# Antibody variants against a Paenibacillus pyridoxamine 5'-phosphate oxidase family protein

Target sequence: MDYVQGFKEIMEVSGHLALATSADNKPNVRVMSHFYDADQGIVYVSTFKQSPKTAEFAANDKIAFTTLPEAATGRLVRVTDATVKKSEHSVYDLEAGFTKNNPSFAFTLKEAGPMFEVYEFHFNEAIVTMGHMQMETITL

Starting antibody Fv, with each chain numbered sequentially: VH: QVQLQESGPGLVKPSQTLSLTCSFSGFIFDPDFSIIGWIRQPSGKGLEWLAHILLRGTIYYNPSLKSRLTISKDTSKNQVSLKITSVTAADTAVYFCAHSHLVNLESDYWGQGTLVTVSS VL: DIQMTQSTSSLSASVGDRVTITCRASQSIDKGLNWYQQKPGKAVKLLIYYTDKLQSGVPSRFSGSGSGTDYTLTISSLQQEDFATYFCQQMSLSSATFGQGTKLEIK

In silico complex, binder last:
Amino acid sequence: MDYVQGFKEIMEVSGHLALATSADNKPNVRVMSHFYDADQGIVYVSTFKQSPKTAEFAANDKIAFTTLPEAATGRLVRVTDATVKKSEHSVYDLEAGFTKNNPSFAFTLKEAGPMFEVYEFHFNEAIVTMGHMQMETITL
Amino acid sequence: QVQLQESGPGLVKPSQTLSLTCSFSGFIFDPDFSIIGWIRQPSGKGLEWLAHILLRGTIYYNPSLKSRLTISKDTSKNQVSLKITSVTAADTAVYFCAHSHLVNLESDYWGQGTLVTVSS
Amino acid sequence: DIQMTQSTSSLSASVGDRVTITCRASQSIDKGLNWYQQKPGKAVKLLIYYTDKLQSGVPSRFSGSGSGTDYTLTISSLQQEDFATYFCQQMSLSSATFGQGTKLEIK
Repeated sequence: MDYVQGFKEIMEVSGHLALATSADNKPNVRVMSHFYDADQGIVYVSTFKQSPKTAEFAANDKIAFTTLPEAATGRLVRVTDATVKKSEHSVYDLEAGFTKNNPSFAFTLKEAGPMFEVYEFHFNEAIVTMGHMQMETITL
Repeated sequence: QVQLQESGPGLVKPSQTLSLTCSFSGFIFDPDFSIIGWIRQPSGKGLEWLAHILLRGTIYYNPSLKSRLTISKDTSKNQVSLKITSVTAADTAVYFCAHSHLVNLESDYWGQGTLVTVSS
Repeated sequence: DIQMTQSTSSLSASVGDRVTITCRASQSIDKGLNWYQQKPGKAVKLLIYYTDKLQSGVPSRFSGSGSGTDYTLTISSLQQEDFATYFCQQMSLSSATFGQGTKLEIK
């Protein structure tokens, strides 16, 4: 079982993740569109400027996330120890990434691009689930 | 799965204000990008978009009706409301609320509609 | 403001026919266009979003195309259940304008 290869395969096609944040001892969670930049090992997300989650990021930069289970295989990636920071990239700089697995994001960008800012998730470990009882932590 | 339910007065007299409420429930994927809108359909006629609101608060109106429309939200109750002032018989229609999503464009949920009749 | 025109209000066809319904925008809408189906006494149903994307659960005989100001809905082989009224809709952040509708009737 090649969990590193599984990680790469899952992250290549994933378009959505569930993001956990915490501020003032209060957890919060939501599903977000994302893409993974395999060359940099970075997850990118976009969100509205001044949305509540951006204040949560500023208050506590420790985050966790999971990809959604693949419909056919149930495979997923979970990261329990990641940090978030605001990206120097605009959503326009990263259009190809955001549209790769979510083609309708092109409409979103055209309609509301100036309202967005981009955040980066940085992490060194991931928990990869390949099937029933098939789970392993990998180091990146 | 988003479910929507319109509620309204049924009958309204000319010159009064029509008030409608859309109650929504279910899972809203990434609600920052959710749009709740109002559409109406007079009997035997087409669909007319009235207004919509992003759940983050941004509001847009049909310019031809803008002076008579007010849309608002109460996120604590999962409700979006529409008011139409100075109604006439031309405002008699079935009124629908609908959910769409600025990122997931396939997201499209409509209520069953509520009939409002403007009559003396 | 963007206006959507469906110049044909009624169209007669037979089961098995290929049917094309057209919609024109008053200015370029850059593929922000949806197609809806409505049967009498029923709720509207989204068929096609973003010009040519097929909604889940919609038969593959439905397709959409177009760009700029000119858009079409095509039914490749008309079925009995397809007799309905069809609306185009321009969807953008600031508006959601519908065409007048095209009623597809049995010949």

All structures and outcomes here were computed from models of the interface, not measured.

## The light chain at the target's Phe107

Changing light-chain methionine 91 to tyrosine gave a predicted gain. Met91 had only grazed the target's helical Phe107, whereas Tyr91 packed against it, as aromatic rings often do. Elsewhere, heavy-chain Asp30 gained contacts with target Arg30, Val31 and Lys53. This variant became the parent.

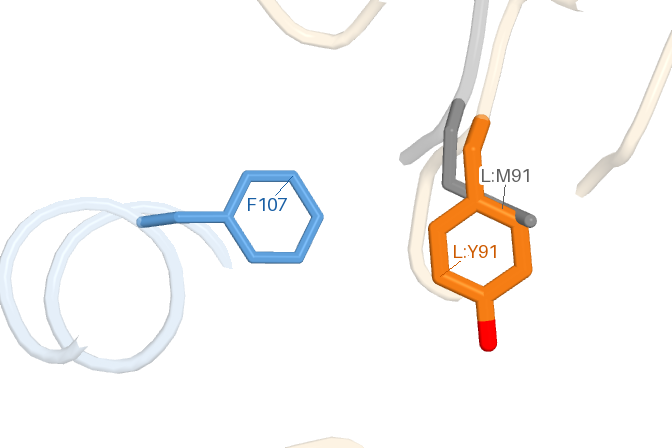
Light-chain methionine 91 (gray) to tyrosine (orange), beside target Phe107 (blue). Each close-up shows one of several predicted models, with close polar atoms joined by dashes; some don't hold up in repeat predictions, and the text doesn't count them.

With light-chain tyrosine 91 changed to phenylalanine, the modelled interaction got weaker. Both rings lay against target Phe107, so that contact did not explain the value of the hydroxyl. The effect may have been indirect, since heavy-chain Asp30 lost target Arg30 and Val31, and heavy-chain Leu102 lost target Phe48. Tyr91 was kept.

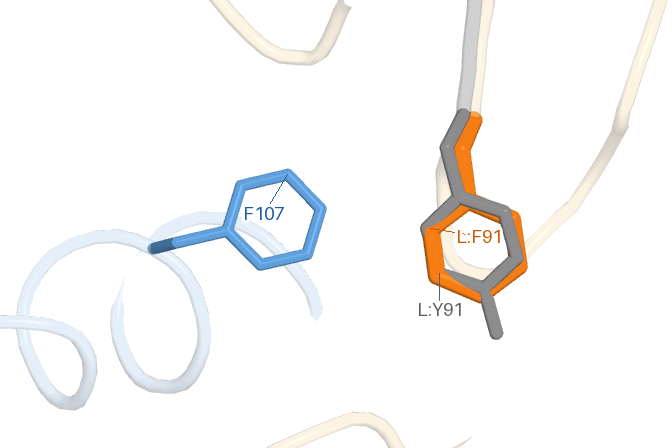
Light-chain tyrosine 91 to phenylalanine, beside target Phe107.

## The target's Phe48 patch and the antibody's CDR2 loops

Heavy-chain phenylalanine 33 to isoleucine, combined with heavy-chain leucine 102 to asparagine, produced a large predicted loss. In the parent, both residues had rested on target Phe48, and Phe33 had also reached target Thr47 and Phe116. The variant could not be placed reliably on the target and was discarded. Reduced hydrophobic packing was a plausible cause, but the two changes could not be separated.

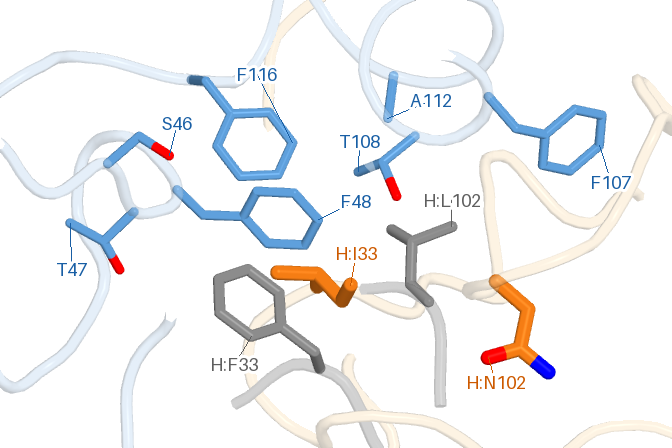
Heavy-chain phenylalanine 33 to isoleucine and leucine 102 to asparagine, with target residues including Thr47, Phe48, Thr108 and Phe116.

Heavy-chain threonine 58 to aspartate, combined with light-chain lysine 53 to leucine, was predicted to boost binding greatly. Neither original residue had made a lasting contact. Asp58 merely brushed target Met115, while Leu53 settled against target Pro103 and Ser104, where the proline ring offered a nonpolar surface. Heavy-chain Asn104 also gained a hydrogen bond to target Ser33. Neither change was tested alone, and both passed into the new parent.

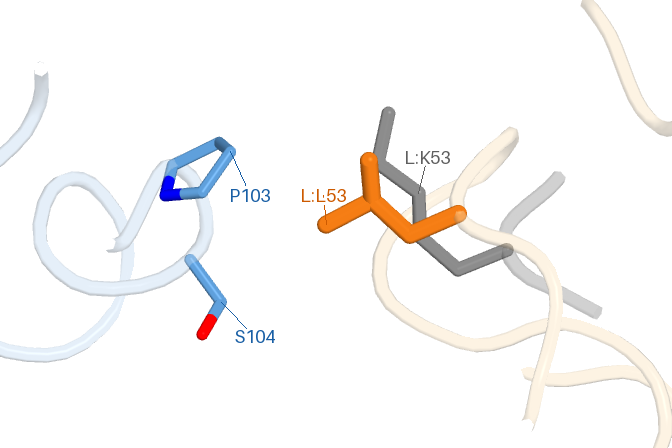
Light-chain lysine 53 to leucine, beside target Pro103 and Ser104.

## The heavy-chain CDR1 and the CDR3 loops

Changing heavy-chain isoleucine 28 to threonine left the modelled interaction about the same. Either side chain only skimmed target Val31, which probably explained why polarity mattered little there. The parent retained Ile28.

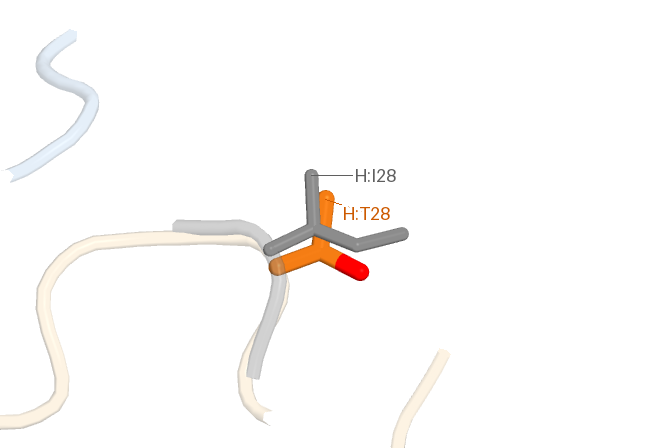
Heavy-chain isoleucine 28 to threonine, with no target residue near enough to be drawn.

A variant pairing heavy-chain aspartate 32 to glutamate with light-chain tyrosine 91 to phenylalanine was far inferior by the score. Glu32 preserved the hydrogen bond to target Ser51 and the salt bridge to Lys53, and even added contacts with Thr47 and Phe48. Phe91 still met target Phe107, although heavy-chain Asp30 again lost target Arg30. These contacts did not account for so large a drop. Phe91 alone had cost less in an earlier parent, suggesting that the longer acid contributed. Neither change was kept.

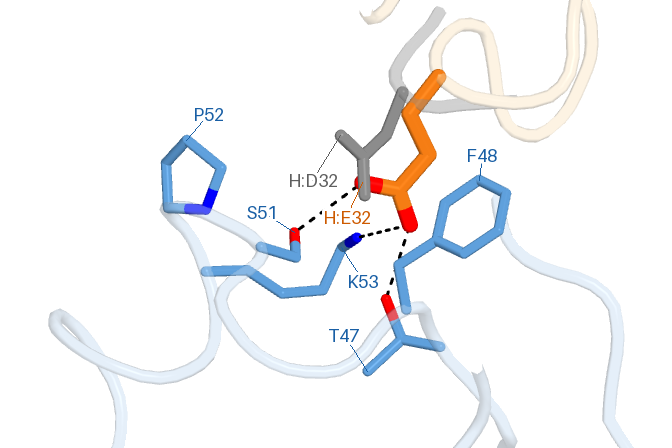
Heavy-chain aspartate 32 to glutamate, among target Thr47, Phe48, Ser51, Pro52 and Lys53.

Light-chain leucine 93 to arginine was expected to reduce affinity sharply. Arg93 retained leucine's packing and backbone hydrogen bond with target Glu111 and added a bond to that residue's backbone, but the opposite charges formed no salt bridge. Meanwhile, heavy-chain Arg56 and Leu102 came away from target Phe48. The long, charged side chain may have shifted the antibody's seating, and the parent stood.

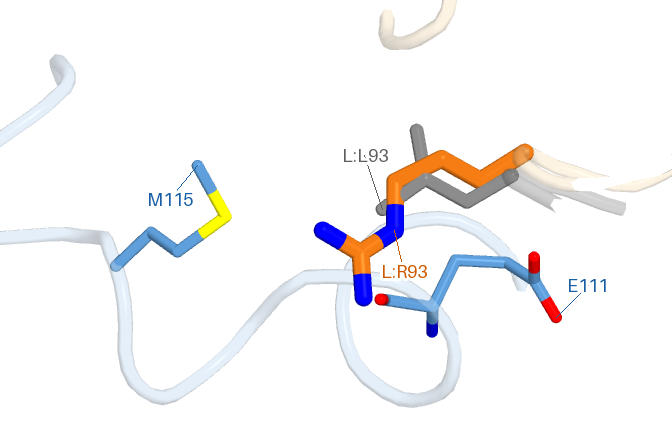
Light-chain leucine 93 to arginine, beside target Glu111 and Met115.

When heavy-chain leucine 105 was changed to glutamine, the modelled interaction got much weaker. Leu105 had packed against target Ser104 and Phe107, whereas Gln105 made only glancing contact with them and with Thr108. A polar amide was probably a poor partner for this aromatic face of the helix, so leucine stayed.

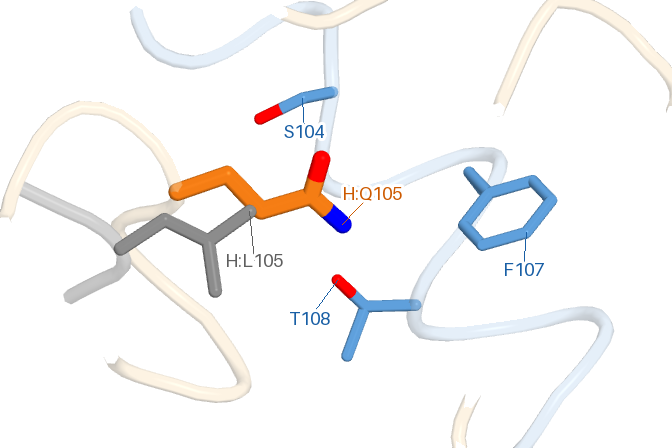
Heavy-chain leucine 105 to glutamine, beside target Ser104, Phe107 and Thr108.

Heavy-chain phenylalanine 33 to histidine was predicted to diminish binding. His33 still lay against target Thr47, Phe48 and Phe116, and it added hydrogen bonds to Thr47 and the Phe48 backbone. Those bonds apparently did not repay the cost of moving a polar ring from water into a largely hydrophobic site. Phe33 was retained.

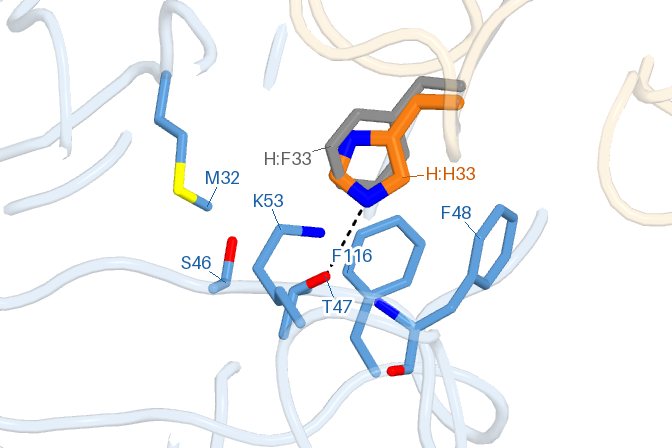
Heavy-chain phenylalanine 33 to histidine, with target residues including Thr47, Phe48 and Phe116.

## Across the target's strands and the Ser51 loop

Heavy-chain phenylalanine 29 to tyrosine, together with light-chain glycine 32 to alanine, made the modelled interaction stronger. Tyr29 covered target His16 and Val31 as phenylalanine had. Ala32 placed a methyl group against target Phe107, where glycine had made no stable contact. That packing offered a possible explanation, although neither change was isolated. Both entered the parent.

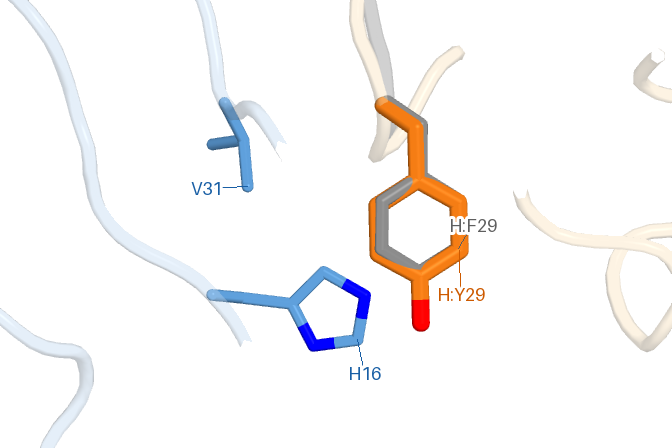
Heavy-chain phenylalanine 29 to tyrosine, beside target His16 and Val31.

Changing heavy-chain aspartate 32 to leucine brought a large predicted loss. Leu32 lay against target Phe48, Ser51 and Pro52, but gave up the hydrogen bond to Ser51 and the salt bridge to Lys53. Nonpolar contact seemed unable to replace a carboxylate at this polar spot, and Asp32 remained.

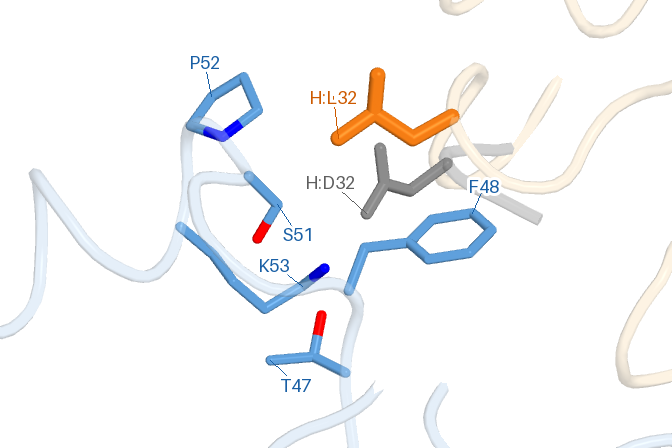
Heavy-chain aspartate 32 to leucine, among target Thr47, Phe48, Ser51, Pro52 and Lys53.

The single change of heavy-chain leucine 102 to asparagine was far inferior by the score. Leu102 had spanned target Phe48 and Phe116 while its backbone bonded to Thr108, whereas Asn102 held no persistent contact. Neighbouring heavy-chain Val103 also lost target Phe105 and Phe116. The aromatic cluster appeared to need a hydrophobic partner, which could also help explain the earlier paired change at heavy-chain positions 33 and 102. The parent was unchanged.

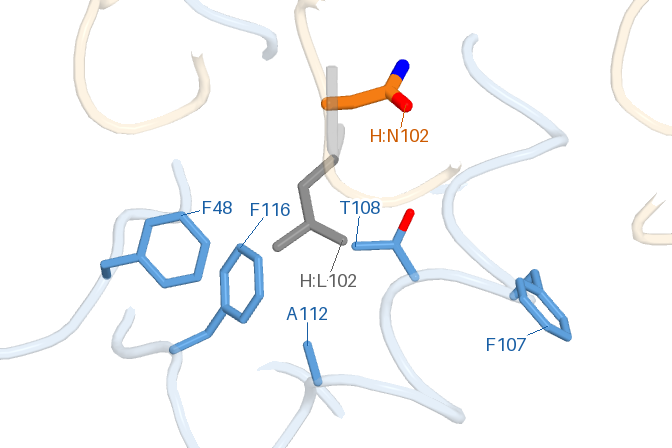
Heavy-chain leucine 102 to asparagine, among target Phe48, Phe107, Thr108, Ala112 and Phe116.

## The light chain at the target's Lys110 and Glu111

Light-chain leucine 93 to alanine was predicted to diminish binding greatly. Ala93 kept both kinds of contact with target Glu111, so the local contacts gave no clear reason. However, heavy-chain Leu102 lost target Phe116, as it also had in the arginine variant. Leucine's size and shape may have helped position the heavy-chain CDR3, and it was kept.

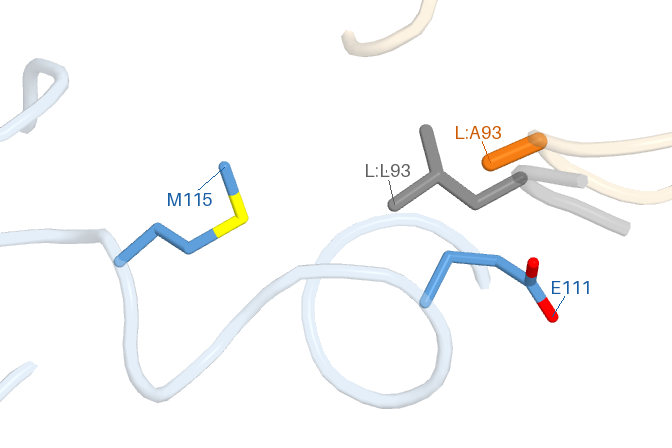
Light-chain leucine 93 to alanine, beside target Glu111 and Met115.

With light-chain aspartate 30 changed to tyrosine, predicted affinity was essentially unchanged. A salt bridge with target Lys110 gave way to packing against the same residue. Lysine offers both a charged tip and a hydrocarbon stem, and the two contacts seemed of similar worth. Asp30 stayed in the parent.

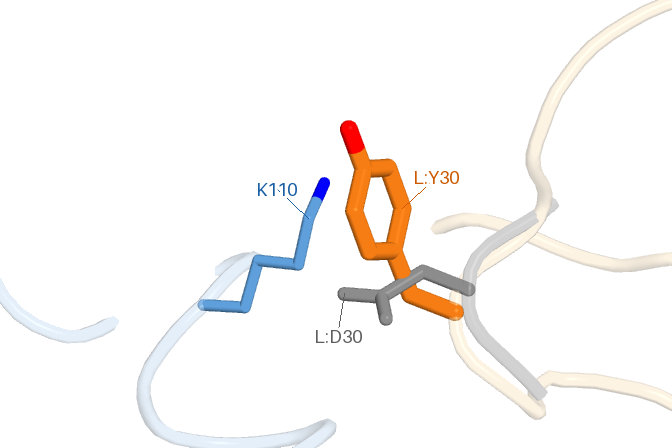
Light-chain aspartate 30 to tyrosine, beside target Lys110.

## The heavy chain around the target's His16

Heavy-chain tyrosine 29 to valine made the modelled interaction much weaker. Val29 still reached target His16 and Val31, but contacts along its loop changed: heavy-chain Asp30 lost target Arg30 and its salt bridge to Lys53, and heavy-chain Asp32 lost its bond to target Ser51. A large ring probably held the loop in place for these interactions. The variant was set aside.

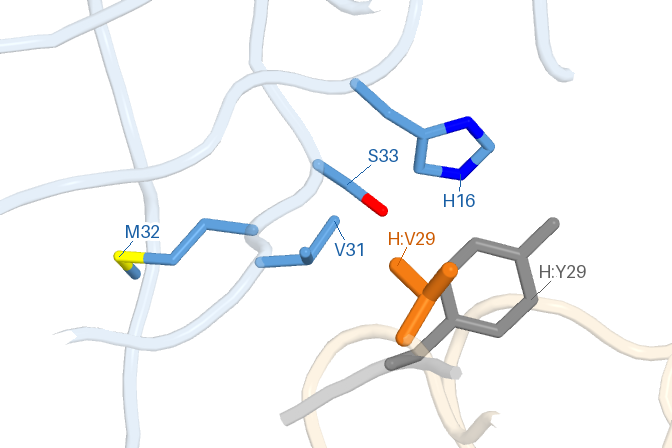
Heavy-chain tyrosine 29 to valine, beside target His16, Val31, Met32 and Ser33.

Changing heavy-chain valine 103 to glutamate and heavy-chain asparagine 104 to phenylalanine was expected to reduce affinity substantially. Val103 had nestled against target Phe105 and Phe116, whereas Glu103 bonded to target Ser33 instead. Asn104 had formed hydrogen bonds with target His16 and Ser33, which Phe104 exchanged for packing against His16 and Met32. Lost hydrophobic contact, lost hydrogen bonds or both could have been responsible. Neither change was adopted.

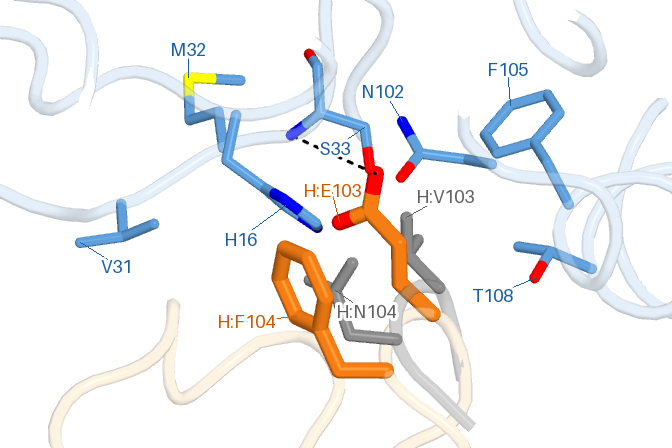
Heavy-chain valine 103 to glutamate and asparagine 104 to phenylalanine, with target residues including His16, Met32, Ser33 and Phe105.

## The interface as a whole

The best design carried heavy-chain Tyr29 and Asp58 with light-chain Ala32, Leu53 and Tyr91. It was far superior to the start by the score, and its interface was predicted with confidence.

Its sequence was: VH: QVQLQESGPGLVKPSQTLSLTCSFSGFIYDPDFSIIGWIRQPSGKGLEWLAHILLRGDIYYNPSLKSRLTISKDTSKNQVSLKITSVTAADTAVYFCAHSHLVNLESDYWGQGTLVTVSS VL: DIQMTQSTSSLSASVGDRVTITCRASQSIDKALNWYQQKPGKAVKLLIYYTDLLQSGVPSRFSGSGSGTDYTLTISSLQQEDFATYFCQQYSLSSATFGQGTKLEIK

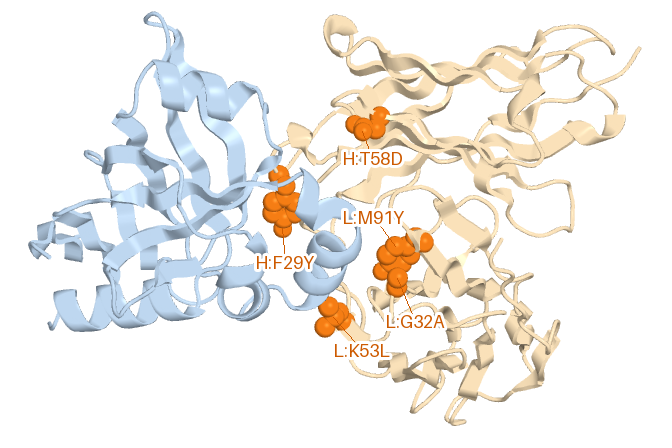
The final complex, with the target in pale blue, the antibody in pale orange and the side chains that differ from the start as orange spheres.

The predictions favored hydrophobic cover for two aromatic regions of the target. Phe48 and Phe116 were best served by heavy-chain Phe33 and Leu102, with heavy-chain Val103 alongside. Target Phe107 favored heavy-chain Leu105 and light-chain Tyr91, the latter over both methionine and phenylalanine. Light-chain Ala32 and Leu53 suited the same helix, although each was tested only in a pair. Beside target Glu111, light-chain position 93 preferred leucine to arginine or alanine.

Around this core, the models favored an aromatic ring at heavy-chain position 29 and a short acid at heavy-chain position 32, facing target Ser51 and Lys53. The best design also retained the polar contacts of heavy-chain Asp30 and Asn104. Heavy-chain position 28 and light-chain position 30 tolerated the changes tried. The predictions argued against putting polar side chains on the aromatic patches, even for extra hydrogen bonds, against shrinking heavy-chain Tyr29 or light-chain Leu93, and against trading the charge of heavy-chain Asp32 for packing.